Scientist: Which surface of the target does the binder cover?

Colleague: A mostly helical face of a bacterial serine/threonine protein kinase, possibly just one domain of it, where aromatic and aliphatic side chains lie among histidines and arginines. All structures and binding outcomes here are computed by a model rather than measured.

Scientist: The target sequence is: MAATPDIQVCPGCGSRLQAVDGPTHAYMTSSPACWAAFNVVIAREFGDPGLMDIHGLTVDAWAVQHPGDGSRRAIQSVGLHLARLWVQLDQGSSGRAANRAMLGFAERKADLPEMPPRQVYAVTVADVVDASDPEAHRTAVMIWARAVWADWADQHEFIQRWAMAGSK

The starting minibinder, 81 residues long, is: MEKDFKKLKKLALKLFKNLPPAAQKAFEKYIKRVEKKFKKKGGSFSEEELKELKKIIKLIEEDGVFDDLNASMFLNLFFPN

Folding the sequences together gives this model.
């Protein structure tokens, strides 16, 4: 390999991480480094019962920053994960309650529109991956998830109305 | 062991199959904790729980809208941390 910069810029979220060779997700477009960092973060959560309550925020934050190939599956993924973010961050629901809400959202996914990706994200998984202490990890994930939700502010009204229309 | 739980476990592990080895190992550790909770609760689902579980399995197998990253969500609904 040539002596290139060892920073990889993620095509999905713009994260800047030391380059690695490796796989990416099947349809959520990212750099290999971004995918690897995300997998470090979720592995930490699976290994620690005390972190599982924020795991949904981690997944939602990453998923809405990595829209995919324009397929219906990829479009619906972004909308569903935005709705689960709304339940957790705006409605203050627990992760378990948000997971139950998401089952209802999935039954109505057919009418979710494509939501254009953001051009710039303030916070990414790069800001979380090195926060390995459980308290630091939780704080970093919360900052990340709130920043992502804020980056989607122009969709908040739609997501709220869509989520409430069938969540009864 | 309840066959519907075994099916849910098998589907969850299959969804995580393509993740890096460290994430797979961590997820398997999580699954073991869930199995302990299931056994502590008597190793069976109620009739209402089975109806909900069948909806979840259908969503995983047929819908394609849930990505592999949500495999733990389904386990969390029955076995919260």
């Amino acid at each position: 390999m040539a002596a290139t910069p060892d920073i990889q810029v993620c095509p999905g979220c713009g994260s800047r991480l030391q380059a690695v060779d490796g796989p990416t997700h099947a349809y959520m477009t990212s750099s290999p480094a971004c995918w690897a960092a995300f997998n470090v973060v979720i592995a930490r959560e699976f290994g620690d019962p005390g972190l599982m309550d924020i795991h949904g925020l981690t997944v939602d934050a990453w998923a809405v920053q990595h829209p995919g190939d324009g397929s219906r599956r990829a479009i619906q993924s972004v909308g569903l994960h935005l709705a689960r973010l709304w339940v957790q961050l705006d409605q203050g629901s627990s992760g378990r309650a948000a997971n139950r809400a998401m089952l209802g959202f999935a039954e109505r996914k057919a009418d979710l529109p494509e939501m254009p990706p953001r051009q710039v994200y303030a916070v990414t998984v790069a800001d979380v991956v090195d926060a390995s202490d459980p308290e630091a990890h939780r704080t970093a994930v919360m900052i990340w998830a709130r920043a992502v939700w804020a980056d989607w502010a122009d969709q908040h009204e739609f997501i709220q109305r869509w989520a409430m229309a069938g969540s009864k | 062991m309840e066959k519907d739980f075994k099916k849910l476990k098998k589907l969850a592990l299959k969804l995580f199959k393509n993740l890096p080895p460290a994430a797979q190992k961590a997820f398997e550790k999580y699954i073991k904790r869930v199995e302990k909770k299931f056994k502590k609760k008597g190793g069976s689902f109620s009739e209402e729980e089975l109806k909900e579980l069948k909806k979840i399995i259908k969503l995983i197998e047929e819908d394609g809208v849930f990505d592999d990253l949500n495999a733990s969500m389904f386990l969390n609904l029955f076995f919260p941390n």

What happens with binder Phe27 to Ser, Phe66 to Val and Pro80 to Tyr?

Colleague: On the target, Phe27 touches Phe46, Phe66 touches Leu103 and Ala106, and Pro80 touches Arg96. Predicted binding is about unchanged, so the starting design remains the parent, the design we build on. Ser27 still meets target Phe46 and Val66 loses steady contact, while Tyr80 reaches target Met52 and hydrogen-bonds through its backbone to Arg96. Gains may offset losses.

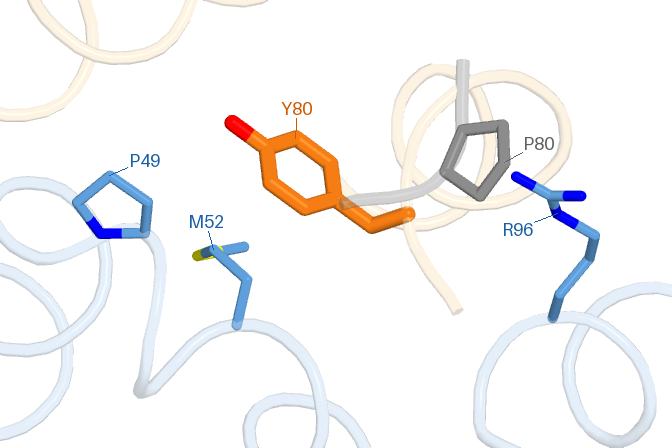
Binder Pro80 to Tyr, with the old side chain gray, the new one orange, and target Pro49, Met52 and Arg96 blue. Only one of the repeated predictions is pictured each time, with dashes for its possible hydrogen bonds; the text goes by what most predictions agree on, which may be fewer bonds.

Scientist: And Pro20 to Leu, Asn70 to Gln and Asn76 to Tyr?

Colleague: Loop residue Pro20 rests on target Asn39. In helix 4, Asn70 hydrogen-bonds to target His81 and Arg84, and Asn76 to Asn99. This variant is predicted to strengthen binding and becomes the parent. Leu20 spreads over target Pro23, Trp35, Ala36 and Asn39. Gln70 keeps the hydrogen bonds and adds target Met102, while Tyr76 lies against target Met52, Asp53 and Arg96. The larger side chains probably bury more surface, though none can be credited alone.

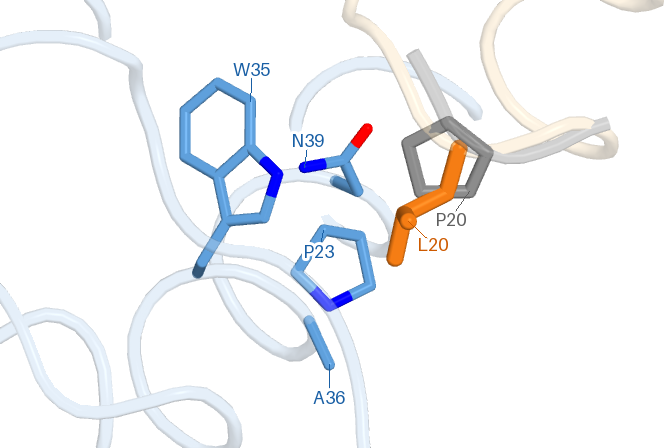
Binder Pro20 to Leu, with target Pro23, Trp35, Ala36 and Asn39.

Scientist: What about Glu52 to Asn?

Colleague: Glu52, in helix 3, forms a salt bridge with target Arg100. The prediction hardly moves, and the parent stays. Asn52 touches target Leu103 instead, suggesting that the salt bridge is dispensable.

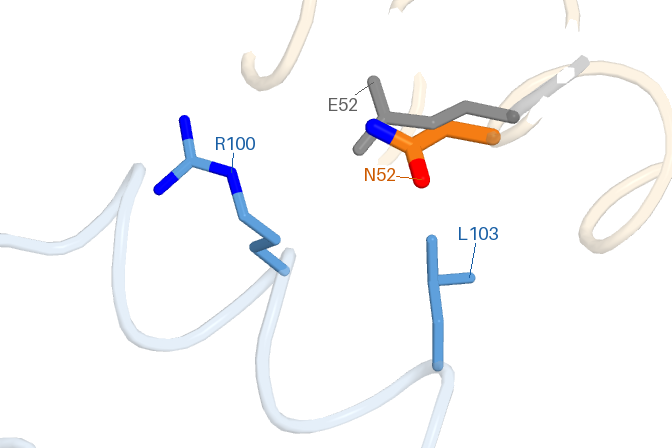
Binder Glu52 to Asn, with target Arg100 and Leu103.

Scientist: How does Met73 to Val fare?

Colleague: Met73, in helix 4, lies against target Asn99 and Met102. The substitution is expected to enhance affinity and is carried into the parent. Val73 nestles against target Gly56, Val59 and Arg84, and its backbone hydrogen-bonds to Asn99. Binder Phe66 also gains target Leu80 and Met102. A compact, branched side chain may let this region seat more snugly.

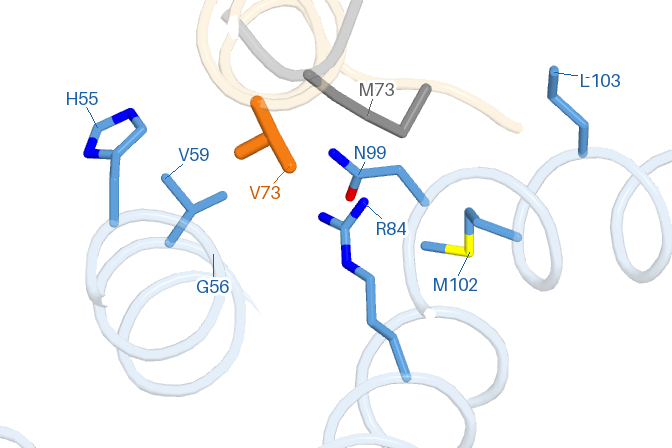
Binder Met73 to Val, with target Gly56, Val59, Arg84, Asn99 and Met102.

Scientist: Suppose we take Ala22 to Val, Val65 to Gln and Leu69 to Met.

Colleague: Ala22 grazes target Ala43, Val65 touches target Lys109, and Leu69 sits among target Met28, Trp35, Phe38 and Trp62. The variant comes out behind the parent in the prediction. Val22 reaches target Asn39, Gln65 makes only glancing contacts, and Met69 gains target Val59 but loses the tryptophans. Poorer aromatic packing may contribute.

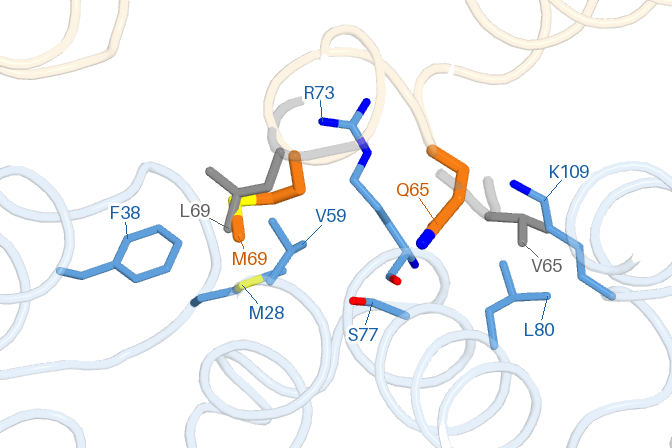
Binder Leu69 to Met and Val65 to Gln, with target Met28, Phe38, Val59, Arg73 and Lys109.

Scientist: What of Ile56 to Val, Val65 to Gln and Val73 to Ala?

Colleague: Ile56 touches target Leu103, Val65 meets target Lys109, and Val73 fits against target Gly56, Val59 and Arg84. The combination is computed to be unfavorable. Val56 and Gln65 retain those partners, but Ala73 keeps only the backbone hydrogen bond to target Asn99. Alanine may be too small for the space, although its effect is not isolated.

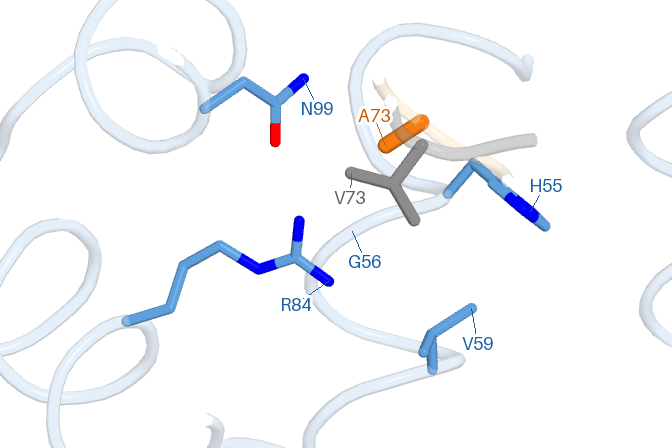
Binder Val73 to Ala, with target Gly56, Val59, Arg84 and Asn99.

Scientist: And Asn18 to Ser, Asp68 to Phe and Phe74 to Leu?

Colleague: Asn18 brushes target Trp35, Asp68 hydrogen-bonds to target His25, and Phe74 covers target Asn99, Met102 and Leu103. Together the substitutions are expected to reduce affinity. Ser18 stays marginal, Phe68 touches target His25 and Trp35 without the hydrogen bond, and Leu74 lets go of target Met102. Either loss could matter.

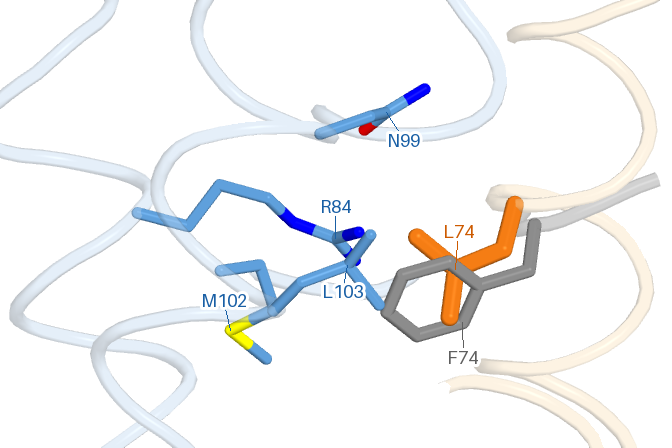
Binder Phe74 to Leu, with target Arg84, Asn99, Met102 and Leu103.

Scientist: What does Val65 to Gln do alone?

Colleague: Val65, in the loop before helix 4, leans on target Lys109. The variant comes out level in the prediction and is not kept. Gln65 preserves the contact and adds hydrogen bonding to that lysine, which may merely replace bonds to water. The earlier setbacks involving Gln65 therefore probably owe more to its companion substitutions.

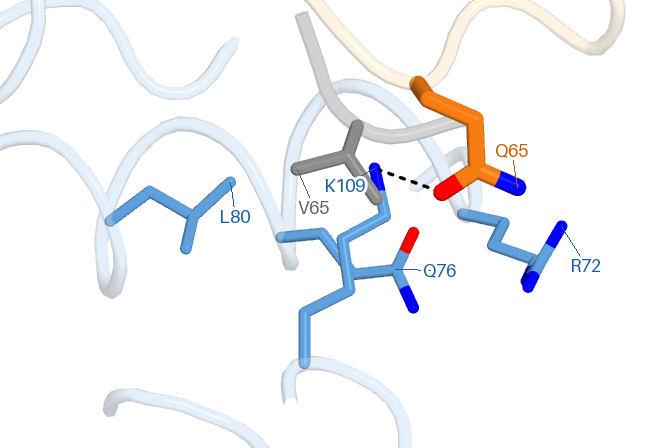
Binder Val65 to Gln, with target Arg72, Gln76, Leu80 and Lys109.

Scientist: How about Phe27 to Tyr, Val73 to Lys and Leu77 to Met?

Colleague: Phe27 contacts target Phe46; Val73 contacts target Gly56, Val59 and Arg84; and Leu77 contacts target Arg96, Asn99 and Arg100. This variant is predicted to weaken binding greatly. Tyr27 keeps its partner, while Met77 loses target Arg100 and a backbone hydrogen bond to Arg96. Lys73 forms a salt bridge with target Asp60 but brings its positive charge close to Arg84. Repulsion and the cost of burying a charge plausibly outweigh the new pairing.

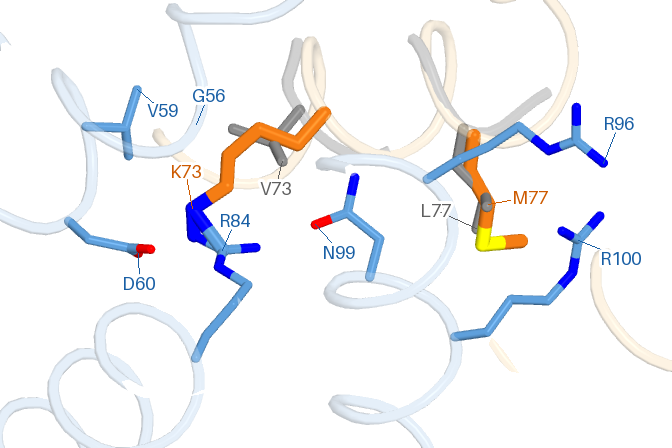
Binder Val73 to Lys and Leu77 to Met, with target Asp60, Arg84, Arg96, Asn99 and Arg100.

Scientist: What follows from Leu15 to Val, Arg33 to Val and Pro80 to Leu?

Colleague: Leu15 skims target Phe46. Arg33, in helix 2, hydrogen-bonds to that residue's backbone and touches target Pro49, while Pro80 rests on target Arg96. The variant falls far behind in the prediction. Neither valine holds a steady contact, Leu80 shifts to target Met52, and binder Gln70 loses its hydrogen bond to target Arg84. Valine has neither arginine's reach nor its side-chain donors, which may explain part of the drop.

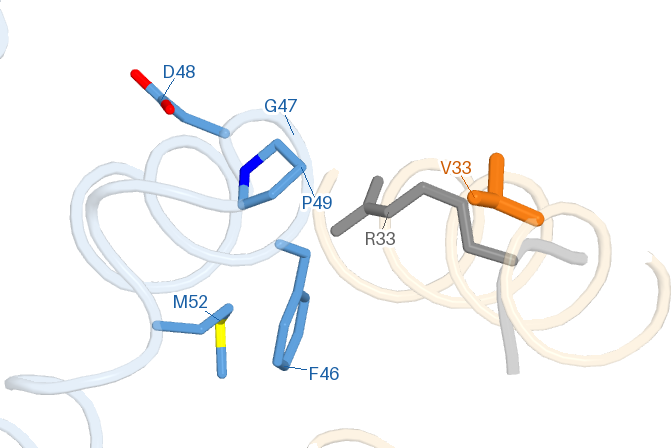
Binder Arg33 to Val, with target Phe46, Gly47, Asp48, Pro49 and Met52.

Scientist: And Phe74 to Leu by itself?

Colleague: From helix 4, the Phe74 ring spans target Asn99, Met102 and Leu103. The substitution is computed to be strongly unfavorable. Leu74 retains only target Leu103, and binder Leu69 loses target Trp35 and Trp62. The broad ring may help position the whole helix. The contacts do not clearly explain why the penalty exceeds that of the earlier combination containing Leu74.

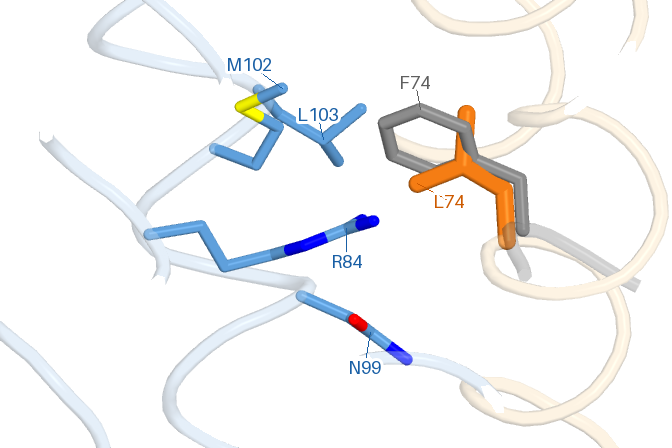
Binder Phe74 to Leu, with target Arg84, Asn99, Met102 and Leu103.

Scientist: What about Leu69 to Met alone?

Colleague: Leu69, early in helix 4, occupies the hydrophobic patch of target Met28, Trp35, Phe38 and Trp62. Methionine is expected to reduce affinity. It loses target Trp35, as it does in combination, and binder Val73 loses target Arg84. Branched leucine probably matches this patch better than a flexible, unbranched chain.

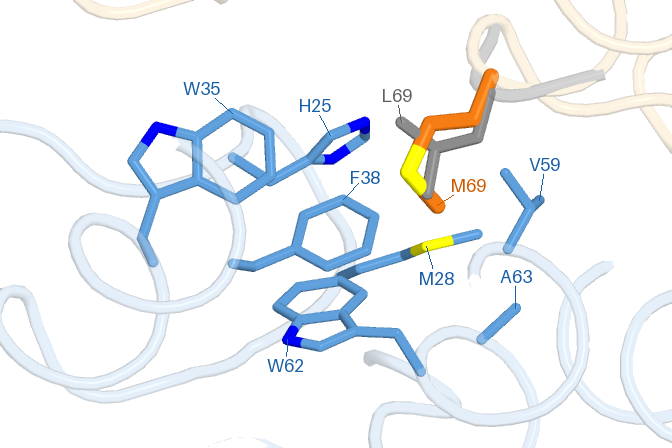
Binder Leu69 to Met, with target Met28, Trp35, Phe38 and Trp62.

Scientist: How does Leu77 to Ala do?

Colleague: Leu77, late in helix 4, lies along target Arg96, Asn99 and Arg100. Expected affinity is much the same, so the parent stands. Ala77 touches only target Asn99, while salt bridges appear from binder Glu48 to target Arg100 and from binder Asp63 to target Lys109. These may compensate, or leucine may gain little from such polar neighbors.

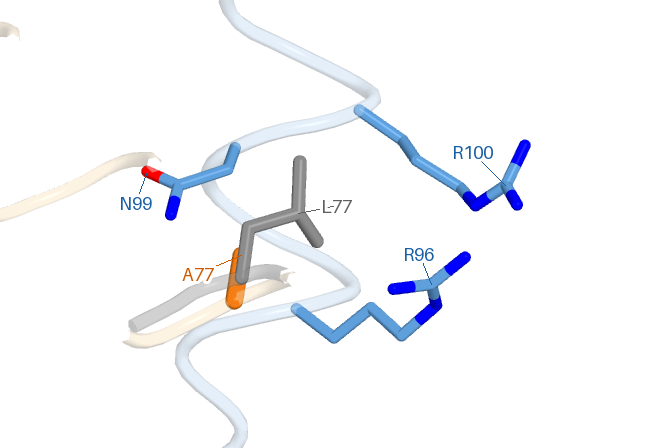
Binder Leu77 to Ala, with target Arg96, Asn99 and Arg100.

Scientist: And Phe74 to Ile?

Colleague: This replaces the ring lying on target Asn99, Met102 and Leu103, and is predicted to weaken binding. Ile74 makes no lasting target contact, so being hydrophobic seems insufficient here without the ring's shape and reach.

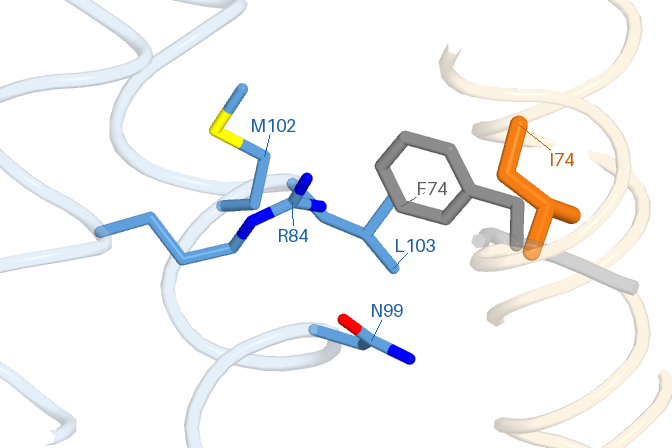
Binder Phe74 to Ile, with target Arg84, Asn99, Met102 and Leu103.

Scientist: What happens with just Asn18 to Ser?

Colleague: Asn18, in helix 1, only grazes target Trp35. The variant comes out behind in the prediction. Ser18 grazes the same residue, so the local contacts do not explain it. Binder Leu69 loses target Trp35, which hints at an indirect effect.

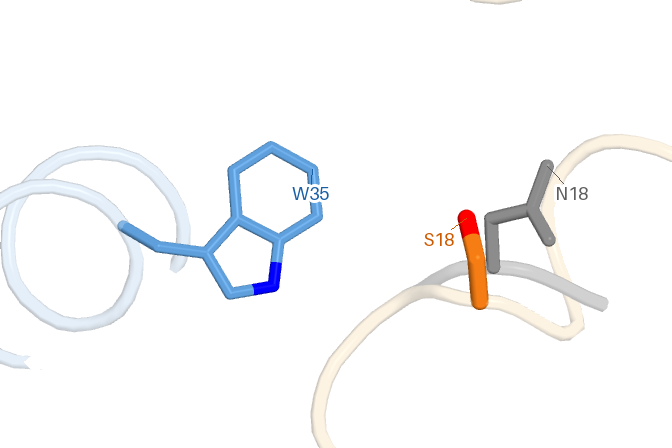
Binder Asn18 to Ser, with target Trp35.

Scientist: What about Phe74 to Thr?

Colleague: The parent's ring again covers target Asn99, Met102 and Leu103. Threonine is computed to be unfavorable. Small and polar, it has no stable contact with the target and probably leaves that surface uncovered. Why leucine fares worse still, despite keeping some contact, is unclear.

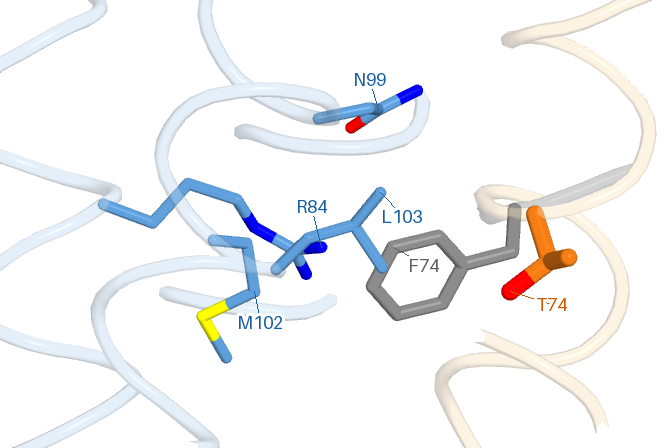
Binder Phe74 to Thr, with target Arg84, Asn99, Met102 and Leu103.

Scientist: And Gly64 to Asp, Phe74 to Leu and Tyr76 to Ser?

Colleague: The Gly64 backbone hydrogen-bonds to target Arg73, Phe74 spans target Asn99, Met102 and Leu103, and Tyr76 touches target Met52 and Asp53. The variant is expected to reduce affinity sharply. Asp64 keeps the backbone bond, Leu74 loses target Met102, and Ser76 trades the tyrosine's packing for a hydrogen bond to target Asn99. Binder Phe66 also sheds much of its packing. Leu74 could account for the drop, so the cost of the other substitutions is uncertain.

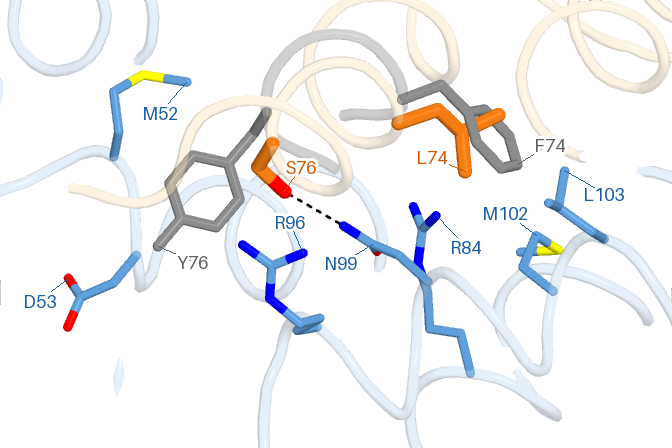
Binder Phe74 to Leu and Tyr76 to Ser, with target Met52, Asp53, Asn99, Met102 and Leu103.

Scientist: Which design is best overall?

Colleague: The parent carrying Pro20 to Leu, Asn70 to Gln, Met73 to Val and Asn76 to Tyr. It comes out far ahead of the start in the prediction, with a confidently modelled interface.

Its sequence is: MEKDFKKLKKLALKLFKNLLPAAQKAFEKYIKRVEKKFKKKGGSFSEEELKELKKIIKLIEEDGVFDDLQASVFLYLFFPN

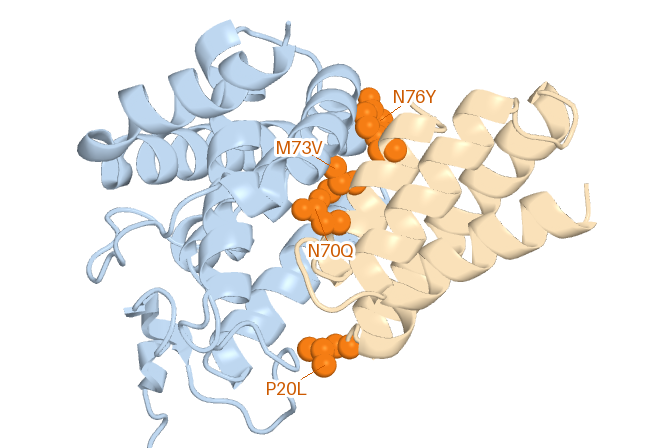
The whole final complex, with the target pale blue, the binder pale orange, and side chains that differ from the start as orange spheres.

Scientist: So what does this target want from a binder?

Colleague: The predictions favor a closely fitted helix 4: leucine at 69 for the aromatic patch around target Trp35, compact valine at 73 beside target Gly56 and Val59, and phenylalanine at 74 across target Asn99, Met102 and Leu103. They also favor Leu20, Gln70 and Tyr76 as a group. Modelled hydrogen bonds surround this core, joining binder Arg33 to the target Phe46 backbone, Asp68 to target His25, and Gln70 to target Arg84, though their separate contributions are untested. Binder positions 52, 65 and 77 tolerate asparagine, glutamine and alanine, respectively.

The predictions disfavor leucine, isoleucine or threonine at 74, methionine at 69 and, less explicably, serine at 18. On evidence from combined substitutions only, they also argue against shortening Arg33, shrinking Val73 to alanine, or putting a positive charge at 73 beside target Arg84.